# Fitting a minibinder to a transglycosylase helix

A tyrosine on a helix of our target offers a binder two things at once: a flat ring to lean against and a hydroxyl group for hydrogen bonding. Further along that helix, leucines sit among charged side chains. The target is a bacterial transglycosylase SLT domain-containing protein, and the design is a three-helix minibinder of 64 residues. Every structure and outcome here is computed from a model of the interface, not measured.

Target sequence: MKSHKKGTLMGNILFKRYLKNTKWVNNSLSKEELQRFRETIGLFQKYSETYDFDWLMVTALAYQESRIDQSKRSHVGAIGVMQLMPSTAADKNVNIASIEEIENNIHAGVKYLRFIINQYYEKEPMNEVNKALFAFASYNAGPARVARLRREAKKMGLDPNVWFRNVEIVAAKRIGRETVQYVSNIYKYYTAYRLIVEEGKLKTEAMKKITDK

Starting binder: MSDDDDDFDEDALREAAEEFLSADDDDREEALERLIDLIIDVDARYGDDAIAFVRRVIEDYLSD

Backbone model:
Amino acid sequence: MKSHKKGTLMGNILFKRYLKNTKWVNNSLSKEELQRFRETIGLFQKYSETYDFDWLMVTALAYQESRIDQSKRSHVGAIGVMQLMPSTAADKNVNIASIEEIENNIHAGVKYLRFIINQYYEKEPMNEVNKALFAFASYNAGPARVARLRREAKKMGLDPNVWFRNVEIVAAKRIGRETVQYVSNIYKYYTAYRLIVEEGKLKTEAMKKITDK
Amino acid sequence: MSDDDDDFDEDALREAAEEFLSADDDDREEALERLIDLIIDVDARYGDDAIAFVRRVIEDYLSD
């Protein structure tokens, strides 16, 4: 049984510090903006639990894609928080309608990540972090392209089941730095979130010891 | 020395974590970015245990 305390340390100030988005923190002082933010985090938690993801990784992907802004539209028609193409959402392996609505957008994006892992990476000899990293790369560059990069990495004597400093090198060489930076940014945001959560827990425990003098 | 992977990863990670913990507000973002870069390097070599190691360093630091 999962604890309801997962992700309870999320707050605007922490996002501002580590996501470098001082503008939206200043604007989020309104009660309405804070409420939308809290509701969005709950959706990440809900669908990450449904599809067996760390919700902080999904949050990090959403920040990279849109800064968690459902109004965002790309030049090629990607929609919302998760920047999904309507064709991806309509695909029979995702099949979630009305992705203009934020809950459906997040649902479809997390479901698509899980589909990518199950289809391309679940049976590969890679750890869970790398399955997520390859799923992020595939989300950005397409699974077929990542498959080609992995085959080339193997031919070069690199490990095709490790992204950092392995397939990442081939991606930088063959398709440029966009996908490399995309995956690196997501892991950077995720790591920052994890460290903030752990630091907060440990500081609370340490403060109890100091106040007992 | 430069070929000793174990010394580089653990000592550098501990130092970066302690710099983050001791940084004032103006320096914390820079210290965190350096720590994250080292975590990524460790994960590239060891898989997914870098965050767990850093968490133990933080715990030890705060218990002193």
């Amino acid at each position: 049984m999962k604890s309801h305390k997962k992700g309870t340390l999320m707050g605007n100030i922490l996002f501002k510090r580590y996501l470098k988005n001082t503008k939206w923190v200043n604007n989020s002082l309104s009660k309405e903006e804070l409420q939308r933010f809290r509701e969005t985090i709950g959706l990440f938690q809900k669908y990450s639990e449904t599809y067996d993801f760390d919700w902080l990784m999904v949050t990090a992907l959403a920040y990279q894609e849109s800064r968690i802004d459902q109004s965002k539209r790309s030049h090629v028609g990607a929609i919302g928080v998760m920047q999904l193409m309507p064709s991806t959402a309509a695909d029979k392996n995702v099949n979630i309608a009305s992705i203009e609505e934020i809950e459906n957008n997040i649902h479809a994006g997390v479901k698509y990540l899980r589909f990518i892992i199950n289809q391309y990476y679940e049976k590969e000899p890679m750890n869970e972090v790398n399955k997520a990293l390859f799923a992020f790369a595939s989300y950005n560059a397409g699974p077929a392209r990542v498959a080609r990069l992995r085959r080339e990495a193997k031919k070069m004597g690199l490990d095709p089941n490790v992204w950092f400093r392995n397939v990442e090198i081939v991606a930088a060489k063959r398709i440029g730095r966009e996908t490399v930076q995309y995956v690196s940014n997501i892991y950077k945001y995720y790591t920052a979130y994890r460290l903030i959560v752990e630091e907060g827990k440990l500081k609370t425990e340490a403060m109890k010891k100091i106040t007992d003098k | 020395m430069s070929d000793d992977d174990d010394d580089f990863d653990e000592d550098a990670l501990r130092e970066a974590a302690e710099e983050f913990l001791s940084a004032d507000d103006d320096d914390r973002e820079e210290a965190l970015e350096r720590l994250i870069d080292l975590i990524i390097d460790v994960d590239a070599r060891y898989g997914d245990d870098a965050i767990a190691f850093v968490r133990r360093v933080i715990e030890d630091y705060l218990s002193d």

The tyrosine is Y187. At the start, the binder's second helix runs past it toward target L195, the third helix lies along R194, E198 and L202, and the first reaches E199. Each variant changes the current lead, meaning the best binder so far.

## Around target E199 and L195

Introduced into the starting design, I58M in helix 3 produces a gain in predicted binding. The isoleucine rests against target L202, whereas the methionine touches E198 and E199. Elsewhere, binder R45 picks up a contact with target R165. Methionine is longer and more flexible, which may help it settle along the carbon stems of the glutamates. This variant becomes the current lead.

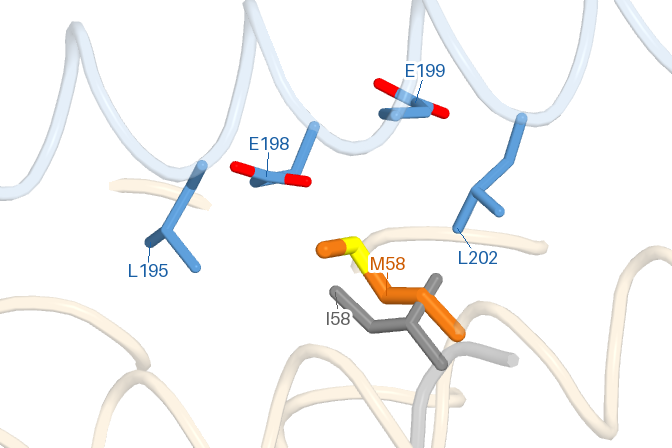
I58M near target L195, E198, E199 and L202, with the old side chain in gray, the new one in orange and target residues in blue. Only one of the repeated predictions is pictured each time, with dashes for its possible hydrogen bonds; the text follows the consensus of the predictions, so the two can differ.

Together, L21F and L35H leave the design a weaker binder in the model. In the current lead, L21 in helix 1 meets target E199, and L35 in helix 2 meets L195. The variant cannot be placed reliably, so its contacts are unknown. A polar histidine may suit the target leucine poorly, or the phenylalanine may be too bulky. Neither change is kept.

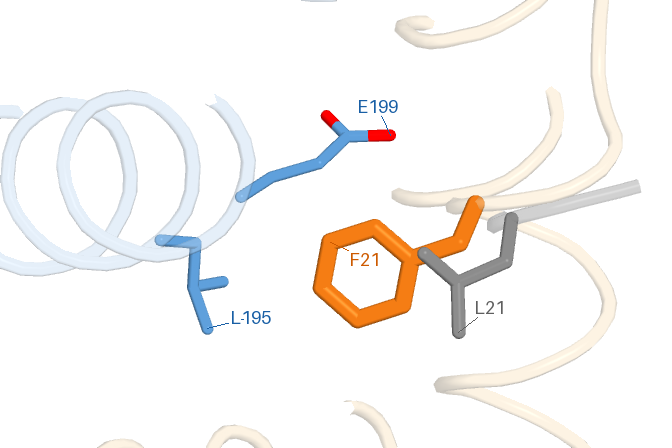
L21F beside target L195 and E199, with the variant laid onto the earlier design's pose.

With D26S present, computed binding appears unaffected. Neither aspartate nor serine makes a lasting target contact from this spot in helix 2, so the charge probably matters little to the interface. The current lead retains D26.

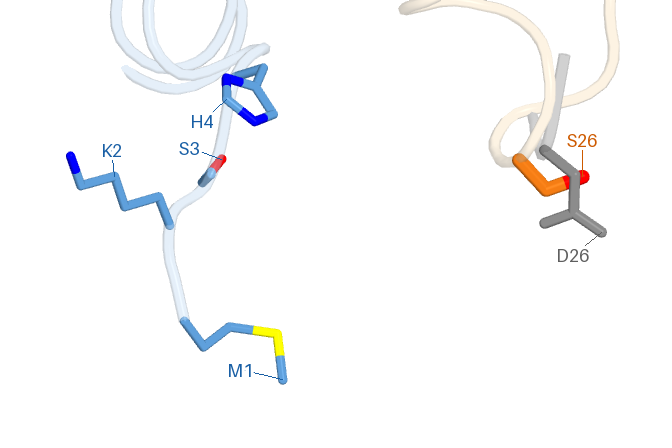
D26S, shown with target M1, K2, S3 and H4.

The variant carrying L21V and D48A has higher predicted affinity than the current lead. The smaller valine still touches target E199, while loop position 48 has no stable target partner before or after. Binder R45 loses its contact with R165, and M58 loses E198. These contacts do not explain the gain, and neither change can be credited alone. Both carry forward.

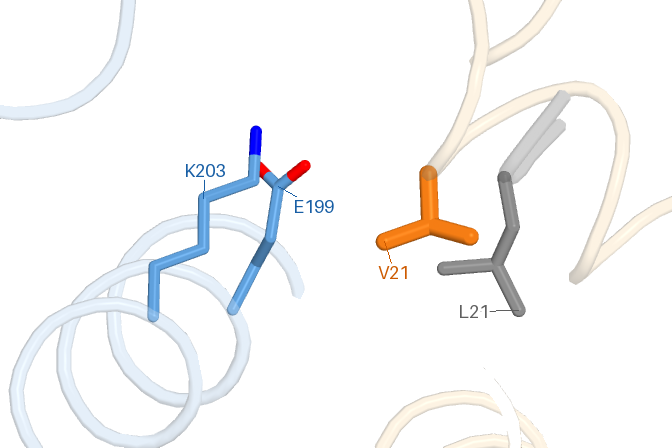
L21V near target E199 and K203.

Try V54L in helix 3, and modelled binding drops. The valine sits against target L195, but the longer leucine fails to hold that contact, and the binder shifts. Binder I51 now meets L195 and the backbone of A44 hydrogen bonds to target N127, while F20 and R28 both let go of target E199. The space at position 54 seems sized for valine, which stays.

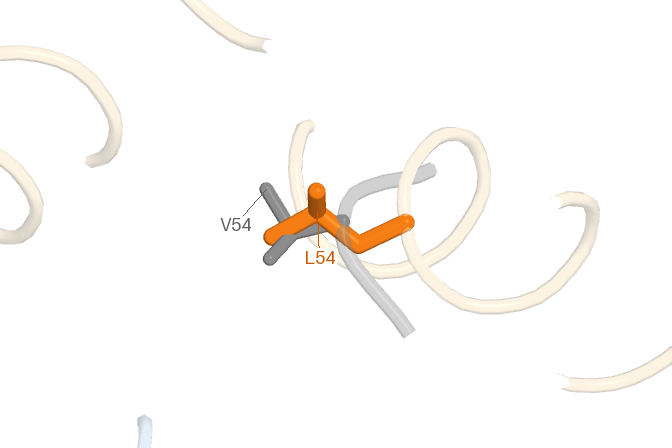
V54L, with the old binder laid onto the new pose.

## The stretch from target Y187 to L195

With L35K and I51R, predicted affinity falls sharply. In the current lead, L35 covers target L195, and I51 in helix 3 lies against T191 and R194. The model finds no dependable placement for the variant. Burying a lysine against leucine would be costly, and an arginine could repel R194, so either change might be responsible. Both are discarded.

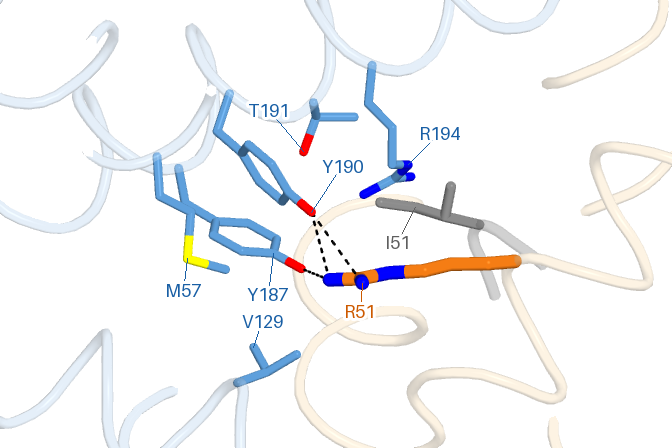
I51R among target Y187, Y190, T191 and R194.

Adding D43W and A44S to the current lead produces a large loss in computed binding. Before these helix 2 changes, D43 hydrogen bonds to target Y187 and A44 nestles against F164. Afterward, the binder's position is uncertain. Tryptophan is far bulkier than aspartate and cannot accept that hydrogen bond, while serine brings a polar group to an aromatic surface. Their effects cannot be separated, and neither is kept.

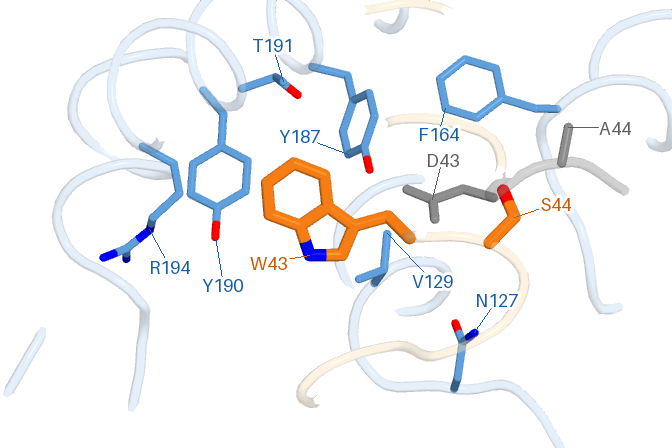
D43W and A44S near target F164, Y187, Y190 and T191.

## The charged edges

The pair S2V and R28K leaves the design a stronger binder, by prediction. Position 2, in the binder's opening loop, has no settled target contact in either form. In helix 2, the lysine keeps the arginine's salt bridge to target E199 and remains close to the like-charged K203. With the contacts unchanged, the reason for the gain is unclear. Both changes join the current lead.

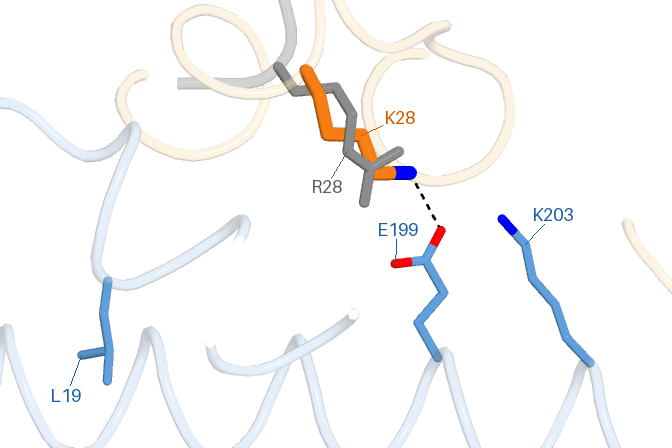
R28K with target L19, E199 and K203.

In the presence of I51T, modelled binding appears enhanced. Threonine touches target R194 just as isoleucine does, but the binder repositions. Its loop residue D49 gains a salt bridge to R194, while D41 gives up its bridge to target R165. A smaller side chain at 51 may leave room for the loop to approach the arginine. The change is kept.

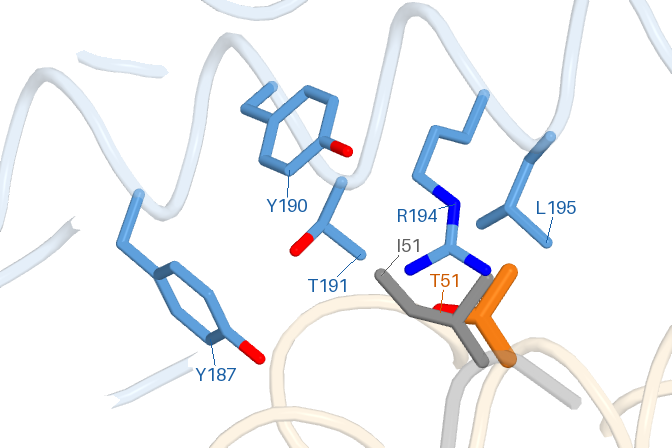
I51T beside target Y187, T191, R194 and L195.

A variant with E29A and G47L has much lower predicted affinity than the current lead. Position 29 in helix 2 stays out of regular contact either way. The loop glycine only grazes target N127, whereas the leucine presses against Y187 and the binder moves. The hydrogen bond from D43 to Y187 disappears, and both D49 and T51 lose target R194. The contacts cast suspicion on the leucine, though this pair does not isolate it. Neither change survives.

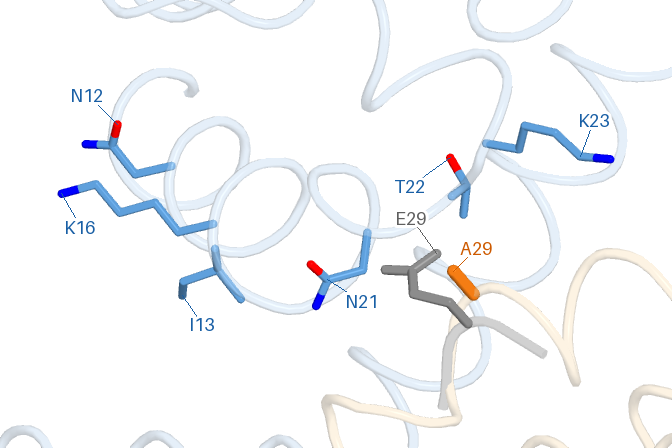
E29A, shown with target N12, I13, K16 and K23.

## The hydrophobic middle and the binder's loop

Combine L32F with V54I, and binding drops steeply in the model. L32 in helix 2 contacts target L195 and I196, while the phenylalanine contacts T191, A192 and L195. Position 54 still reaches L195 as isoleucine. The binder shifts, gaining contacts from I40 to target F164 and from D41 to R165, but L35 leaves L195 and F20 leaves E199. Extra bulk around L195 plausibly pushes these neighbors away. The current lead keeps L32 and V54.

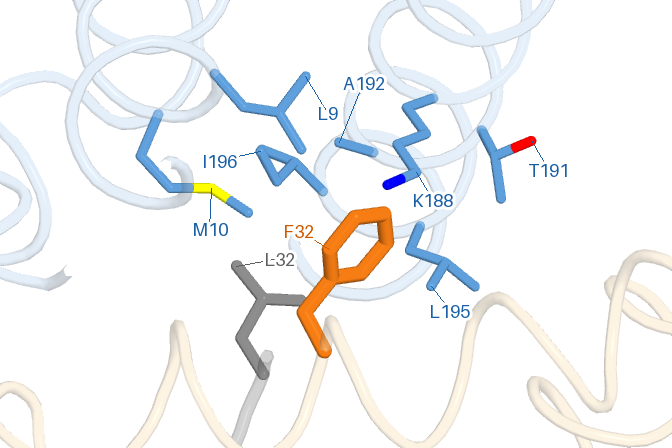
L32F among target T191, A192, L195 and I196.

With G47L alone, expected affinity falls a long way. The leucine again lies against target Y187 and the binder shifts, breaking the D43 hydrogen bond to Y187, the D49 salt bridge to R194 and the I36 contact with K188. This change is therefore enough for a large loss without E29A. Glycine's tiny size or backbone freedom probably lets the loop sit where those polar contacts can form. G47 stays.

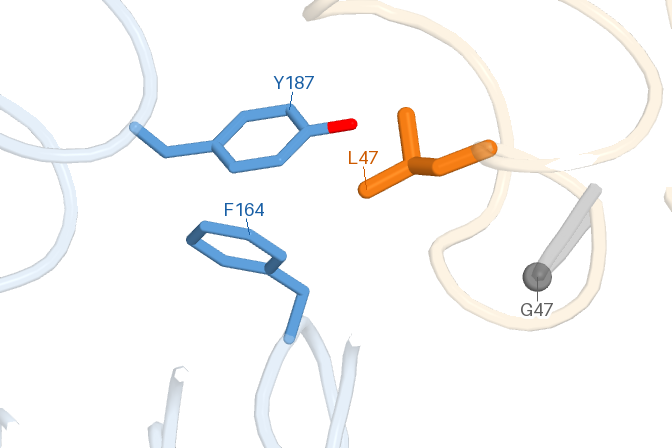
G47L near target F164 and Y187, with the old binder laid onto the new pose.

Introducing D49G and E59D produces a large loss in predicted binding. Glycine removes the loop's salt bridge to target R194, while the shorter acid at 59, in helix 3, still touches L202. The missing bridge is the likelier cause, although neither change is tested alone. Both are set aside.

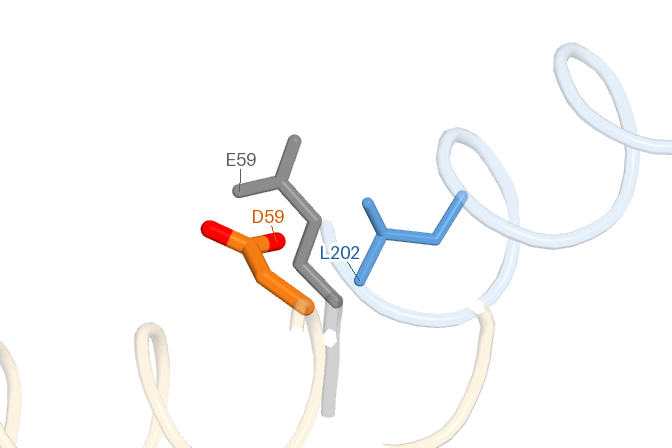
E59D beside target L202.

## Along the target helix, from E199 to Y187

F20Y and I36V together make a stronger binder in the model. The tyrosine in helix 1 preserves the ring's contact with target E199 and adds a hydrogen bond to it. In helix 2, valine covers K188, T191 and A192 as isoleucine does, and nearby L32 now also reaches target A192. The new hydroxyl, a closer fit from the smaller side chain, or both could account for the gain. Both changes carry forward.

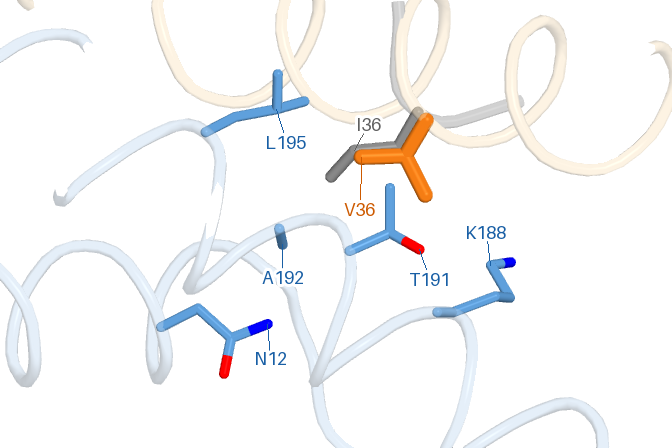
I36V against target K188, T191, A192 and L195.

When D24E and G47L are present, computed binding appears diminished. Loop position 24 has no consistent target contact as either acid, and in this lead neither does G47. The leucine reaches target F164 and Y187, the binder shifts, and D43 once more loses its hydrogen bond to Y187. Binder R45 also parts from target R165. Added hydrophobic contact seems a poor trade for the arrangement it disturbs, and neither change is kept.

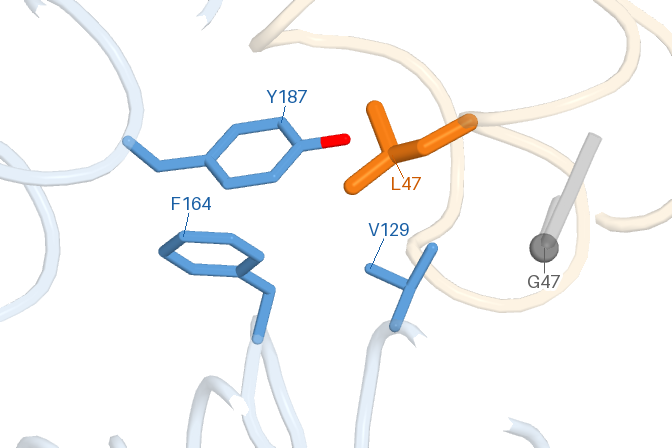
G47L with target V129, F164 and Y187, with the old binder laid onto the new pose.

With I40T and T51V, predicted affinity rises. In helix 2, threonine retains the isoleucine's contacts with target Y187 and K188 and adds T191, a partly polar patch that may suit a small, partly polar residue. At 51, valine is about the size of threonine and still touches R194, consistent with compactness mattering more there than a hydroxyl. The credit cannot be divided, and both changes are kept.

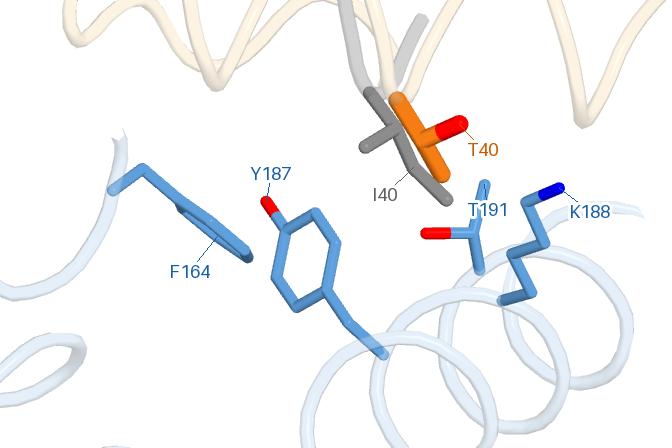
I40T near target F164, Y187, K188 and T191.

## The whole interface

That variant is the best design overall, with a confidently modelled interface and far better predicted binding than the start. It differs from the starting binder by S2V, F20Y, L21V, R28K, I36V, I40T, D48A, I51V and I58M.

Final binder: MVDDDDDFDEDALREAAEEYVSADDDDKEEALERLVDLITDVDARYGADAVAFVRRVMEDYLSD

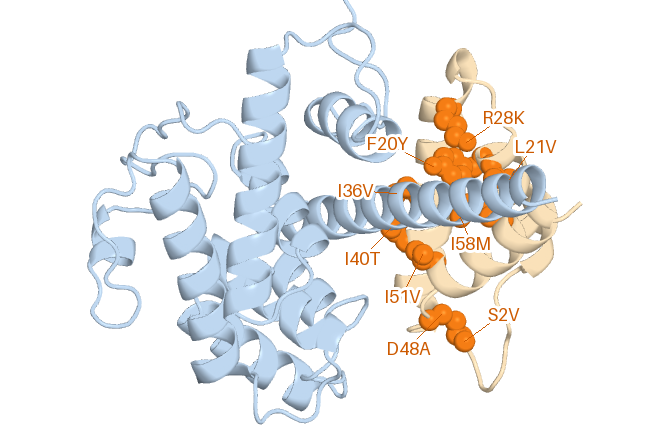
The final complex, with the target in pale blue, the binder in pale orange and side chains that differ from the start as orange spheres.

## What this target wants from a binder

The predictions favor a center of modest aliphatic side chains. Binder L32, L35, I39 and V54 surround target L195, with V36 covering K188, T191 and A192. Compact residues also suit positions 40 and 51, where threonine and valine meet target Y187 and R194 respectively.

Around that center, the favored designs supply matching polar partners: aspartate at 43 for target Y187, aspartate at 49 for R194, and tyrosine at 20 with lysine at 28 for E199. The final model also has salt bridges from binder D37 to K188 and from R55 to E198, though no variant tests them. At one end, a small A44 meets target F164. At the other, a flexible M58 joins E59 and L62 around L202.

The predictions argue most directly against leucine in place of G47 or V54, since each lowers modelled binding by itself. Paired changes add more tentative warnings: avoid polar or charged residues at 35, arginine at 51, large aromatics at 32 and 43, and loss of the acid at 49. On this surface, a new contact is worth checking against the ones it displaces, especially those with target Y187, R194, L195 and E199.